Single substitutions in a minibinder against a winged helix-turn-helix regulator

The target was a winged helix-turn-helix transcriptional regulator from Bacteroidota, possibly one domain of a larger protein. Its modelled binding site spanned helices and adjoining strands and presented aromatic, aliphatic, polar and basic side chains. All structures and outcomes were computed, and none was confirmed by experiment.

Target sequence: MKISNGEVVRIAQENNGRLTPQLLSEKTDLTRSEASRKLYLMLSEGVFRYEYDDNYLPVFALSNVVKRALESAGDPSFNYSYVAAKLSDREVISIALEAGGKISVTSLCVKGNVSVDDARNILERLQTKGVFDIEVKDNGSIIYVLNDQDLLK

Starting minibinder of 91 residues: PSPLLGVLFEALYALQPKADNKNEKEIRKKAEKLMEEIKKKLGVKDNDVERALYDPKKDTMRIYFKGNKYYAEISLVKPFVYKVEVKKRPN

Modelled complex:
Amino acid sequence: MKISNGEVVRIAQENNGRLTPQLLSEKTDLTRSEASRKLYLMLSEGVFRYEYDDNYLPVFALSNVVKRALESAGDPSFNYSYVAAKLSDREVISIALEAGGKISVTSLCVKGNVSVDDARNILERLQTKGVFDIEVKDNGSIIYVLNDQDLLK
Amino acid sequence: PSPLLGVLFEALYALQPKADNKNEKEIRKKAEKLMEEIKKKLGVKDNDVERALYDPKKDTMRIYFKGNKYYAEISLVKPFVYKVEVKKRPN
């Protein structure tokens, strides 16, 4: 992988917390296709949220979670994958299994006794690792679904 | 210009490693065609786009729509040839 999430976030910070695939490709060694793919992947990981410019083209804006973390840390090198030791991966999977293989940020917050921000970071990290898939319900809410549920029977 | 067209435009770039800035006109035309197909199949409007997700396991793009039980899944069939499938959201 040519570029880290942290490097993309730093470039976004230099551009008022917003990026387009075109701008990312201009600022890095990524091709136009690679830049679009990277930003969509980071969108699914919760690093960016979706906005539209004046021409209705997608703009990738740093998520509120990332912006709050950067403001609190004061550290331009924020490593979004750092969600230390508050809950082990095993504990999160166990909680999800008890809930029928599906869990939300709010549900993990309550059942795991962690902050909403920590719960979001944990689930986004595990989704990136392939432990969970994201499903969007009819009302727009996000549910994390265990990928290997049948293998855990 | 529309939110759906913009999302599709960038999605087609994401799915096609061979696409660069020289392909912009071709990619836009293909996005316009897919946009009309999606509107027809799902009965959605341009402003109904809720979010787009890239699935790296399948190398597909999923587009979800506000209040719709179905989503569009876009994949690359051949270089610069795309297909869209309509799939049901989980309960």

Each mutant was made from, and compared with, the best design up to that point, termed the reference. All substitutions were in the binder.

A52P altered a loop alanine that rested against target Y40. With it in place, the target was predicted to be engaged better than by the starting design, and the mutant became the reference. The proline kept that contact and added target Y50, while binder R51 reached target L43 and Y50. Binder A14 moved its packing from target R37 to Y40, and binder V7 lost a backbone hydrogen bond to that tyrosine. The proline ring probably supplied nonpolar surface and stiffened the loop.

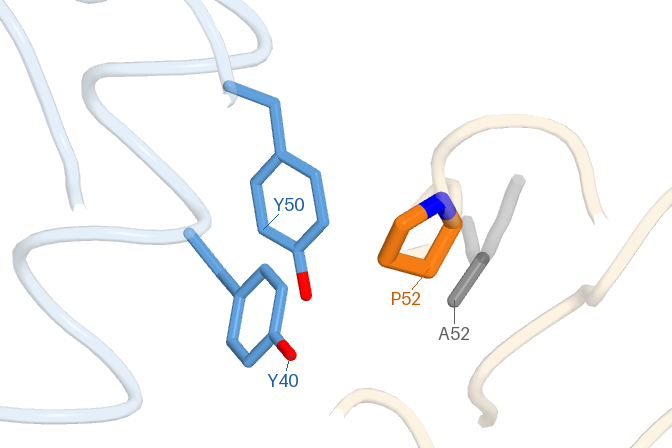
A52P with target Y40 and Y50, showing the old side chain in gray, the new one in orange and target residues in blue. Each close-up shows one of several predicted models, with close polar atoms joined by dashes; the text counts only contacts that most of the models share.

P90N replaced a loop proline near the C terminus that grazed target I134 and E135. It was likely a wash for predicted binding and was not kept. The asparagine brushed the same residues and target V136, apparently too lightly to matter.

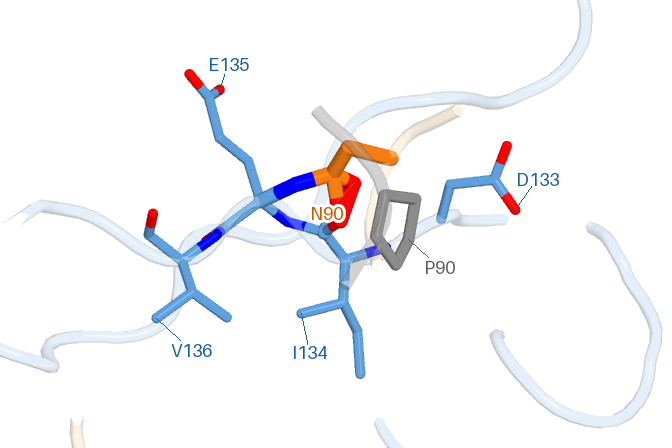
P90N with target D133, I134, E135 and V136.

E10K reversed the charge of a first-helix glutamate that formed a salt bridge with target R32, made a backbone hydrogen bond to target S36 and lay against target P21, Y40 and P58. Applied to this binder, it was predicted to be highly detrimental to binding and was discarded. The mutant could not be placed reliably on the target. A positive charge facing the arginine would plausibly have turned attraction into repulsion.

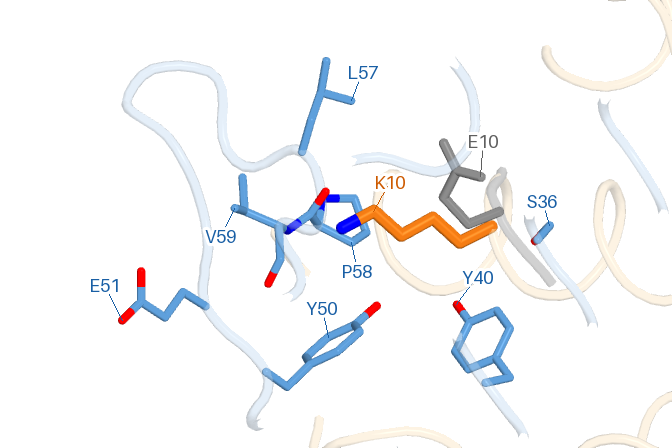
E10K laid onto the reference pose, with target S36, Y40, Y50, E51, L57, P58 and V59.

N91A shortened the C-terminal residue, which leaned on target E135. In the model, the target was engaged about as well as by the reference, which stayed unchanged. The alanine had no persistent partner, suggesting that this terminal contact contributed little.

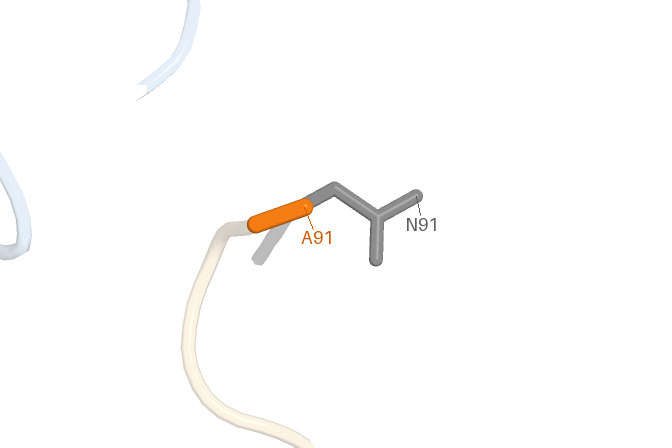
N91A, with the earlier binder laid onto the mutant pose.

V7I enlarged a first-helix valine seated against target Y50 and Y52. It likely made little difference to predicted binding and was not adopted. The isoleucine retained target Y50, lost target Y52 and made a backbone hydrogen bond to target Y40. Elsewhere, binder A14 regained packing with target R37 and binder R51 left target Y50. These gains and losses may have cancelled.

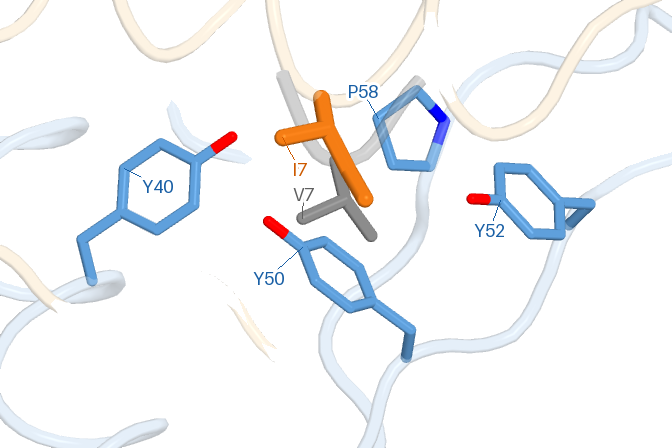
V7I with target Y40, Y50, Y52 and P58.

N21D placed a negative charge at a loop position that only skimmed target Q22 and R32. It was predicted to be detrimental to binding and was dropped. The aspartate stayed at the fringe of those residues and target S25, while binder Y54 gained contact with target Y40. These contacts did not explain the decline.

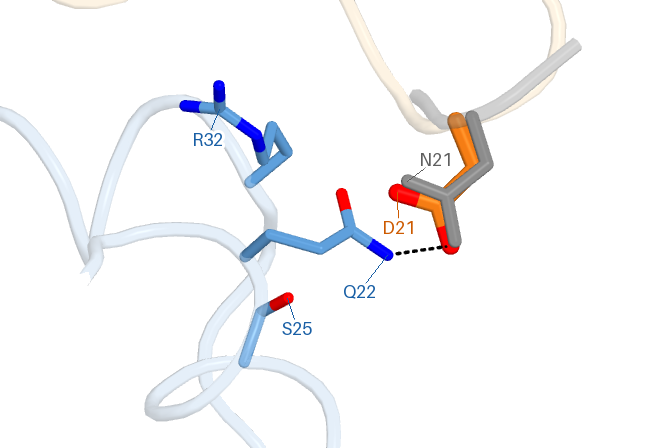
N21D with target Q22, S25 and R32.

Y54K replaced a first-strand tyrosine that hydrogen bonded to target R37 and lay against both that arginine and target L41. With lysine in place, the target was predicted to be engaged worse than by the reference, which was retained. No dependable bound arrangement emerged. Loss of the ring and a new positive charge beside the arginine were both plausible causes.

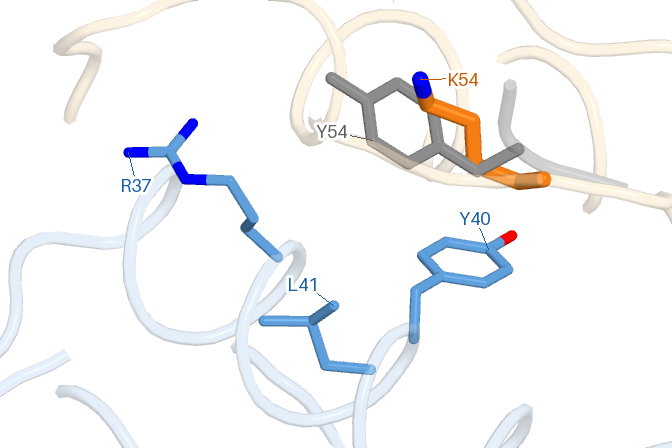
Y54K with target R37, Y40 and L41.

N21S put a smaller polar residue in place of the loop asparagine bordering target Q22 and R32. It was likely a setback for predicted binding and was not kept. The serine made the same faint contacts. Since aspartate had also fared worse, the amide itself may have mattered, although the contacts gave no clear reason.

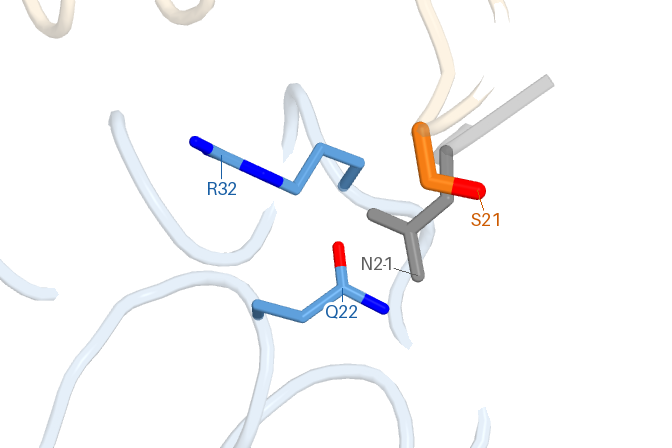
N21S with target Q22 and R32.

R51M removed the charge of a loop arginine that contacted target L43 and Y50 and formed a salt bridge with target E124, while lying near the like-charged target R120. Applied to this binder, it was predicted to benefit binding and was carried forward. The binder shifted, with the methionine against target L43 and binder Y54 now meeting target Y40. Relief of repulsion and a nonpolar partner for the leucine may have outweighed the lost salt bridge.

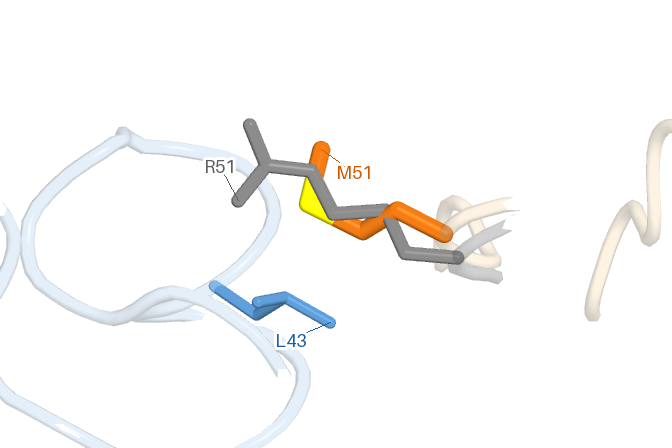
R51M with target L43, the earlier binder laid onto the mutant pose.

P3M exchanged a proline early in the first helix that touched target Y52 and Y56. With methionine there, modelled engagement of the target improved, and this mutant became the reference. Both contacts persisted, and binder P1 also settled against target Y56. The longer, flexible side chain may have fitted the aromatic rings more closely.

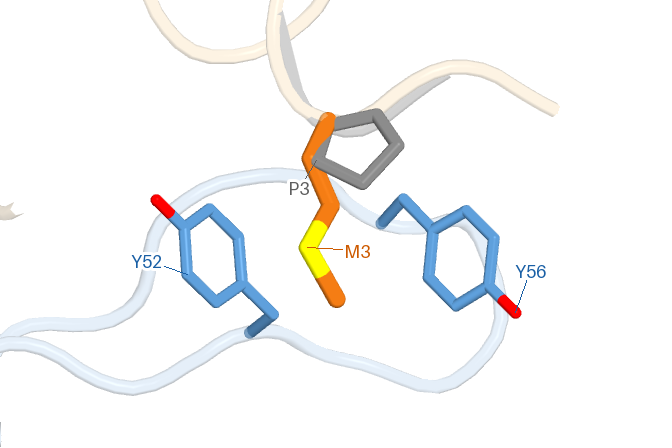
P3M with target Y52 and Y56, the earlier binder laid onto the mutant pose.

E10S shortened and neutralized the helical glutamate that paired with target R32 and contacted target P21, S36, Y40 and P58. It was likely a major setback for predicted binding and was rejected. In a shifted complex, the serine hydrogen bonded to target Y40 and touched target P58. Binder E24 took up a salt bridge with target R32, and binder Y13 lost its backbone hydrogen bond to target S33. Together with E10K, this suggested that the site needed the charge and reach of glutamate, and that a salt bridge from elsewhere did not compensate.

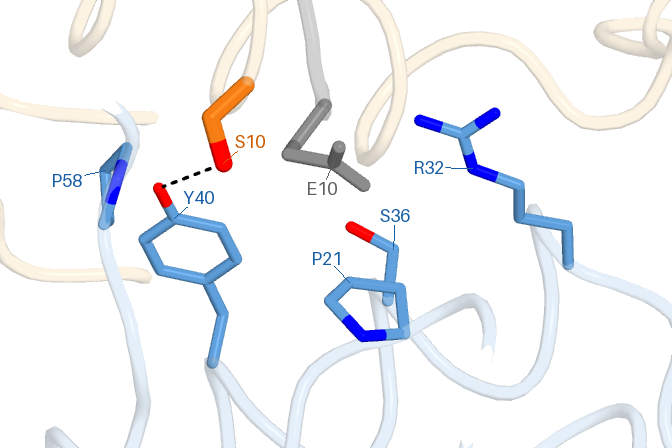
E10S with target P21, R32, S36, Y40 and P58.

Y54R replaced the strand tyrosine, which now lay against target R37, Y40 and L41 and still hydrogen bonded to the first of these. It was predicted to be severely detrimental to binding and was discarded. As with lysine, the binder's placement was uncertain. Both results were consistent with a preference for an uncharged aromatic ring beside the target arginine and leucine.

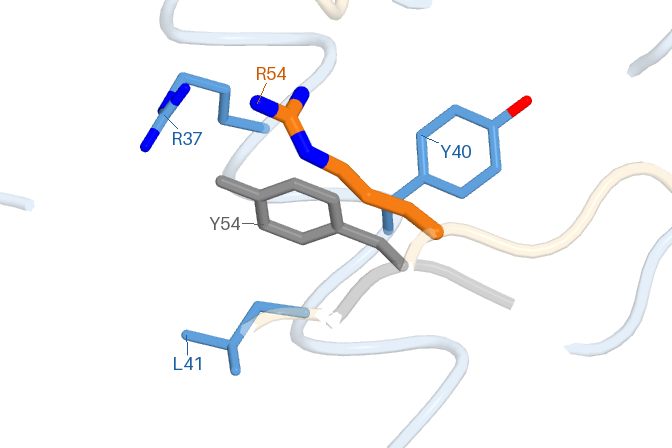
Y54R with target R37, Y40 and L41.

Q16D altered a loop residue just past the first helix that made a backbone hydrogen bond to target S33. With aspartate in place, the target was predicted to be engaged better than by the reference, and the substitution was kept. The same bond remained and no new contact accounted for the gain. A negative charge may have suited the basic surface around target R32 and R37.

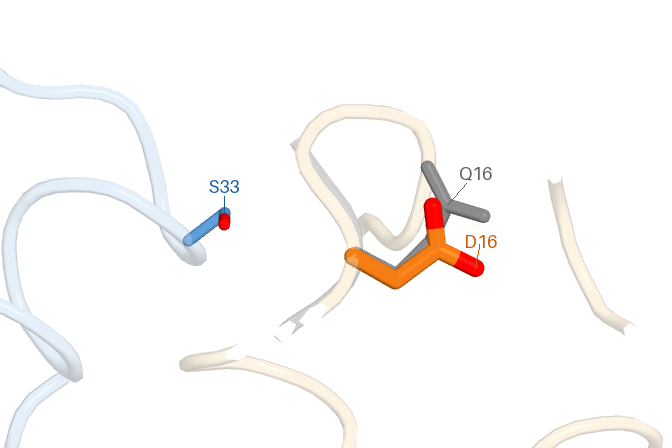
Q16D with target S33, the earlier binder laid onto the mutant pose.

L15Y introduced an aromatic ring at the end of the first helix, where leucine made only glancing contact with target R37. It was likely a large step backward in predicted binding and was not retained. The tyrosine was similarly peripheral, but the binder moved and its E10 lost a hydrogen bond to target S36. The added bulk may have disturbed the seating of the helix.

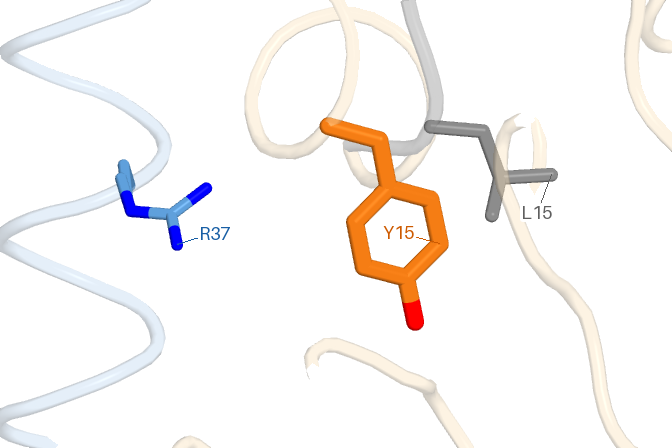
L15Y with target R37.

V7A trimmed the helical valine that rested on target Y50 and Y52. Applied to this binder, it was predicted to be beneficial for binding, and the mutant became the reference. The alanine only brushed target Y40, Y50, Y52 and P58. The complex shifted, with binder M3 gaining a backbone hydrogen bond to target Y52 and binder P1 losing its packing with target Y56. Given that isoleucine had been neutral, extra bulk seemed tolerated but unproductive, whereas a small residue may have let the helix settle more favorably.

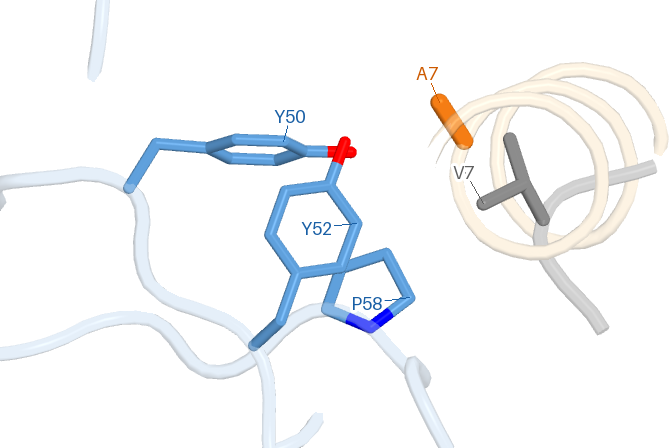
V7A with target Y50, Y52 and P58.

P1W replaced the N-terminal proline, which lay at the edge of target N55 and Y56. With tryptophan in place, the target was predicted to be engaged worse than by the reference, and proline was retained. The new ring packed against target Y56 and L57, so the added contact left the decline unexplained.

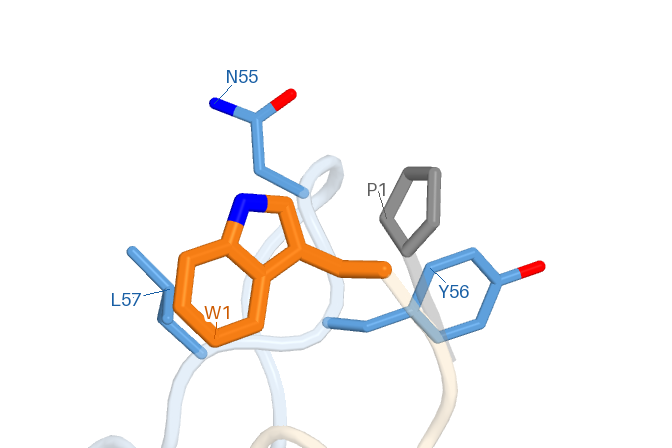
P1W with target N55, Y56 and L57.

The best design overall was P3M+V7A+Q16D+R51M+A52P. It was predicted to bind far better than the starting design, and its interface was modelled with confidence.

Final sequence: PSMLLGALFEALYALDPKADNKNEKEIRKKAEKLMEEIKKKLGVKDNDVEMPLYDPKKDTMRIYFKGNKYYAEISLVKPFVYKVEVKKRPN

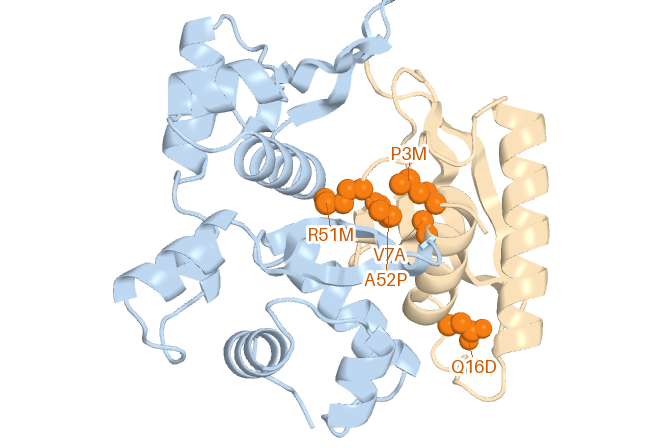
The whole final complex, with the target in pale blue, the binder in pale orange and the side chains that differ from the start as orange spheres.

The predictions favored a binder anchored by glutamate at position 10, paired with target R32, and tyrosine at position 54, against target R37 and L41. Around these they favored nonpolar side chains on the target's aromatic and aliphatic surface: methionine at 3 for target Y52 and Y56, methionine at 51 for target L43 and Y50, and proline at 52 for target Y40 and Y50. They also preferred a small alanine at 7, aspartate at 16 and asparagine at 21, which hydrogen bonded to target Q22 in the final model. Binder F9, Y13, A14, P56, D59 and M61 completed the interface, with D59 forming a salt bridge to target R37, but were never varied. The substitutions at binder positions 90 and 91 mattered little. The predictions disfavored positive charge at 10 or 54, serine at 10, aspartate or serine at 21, and bulky aromatic residues at 1 or 15.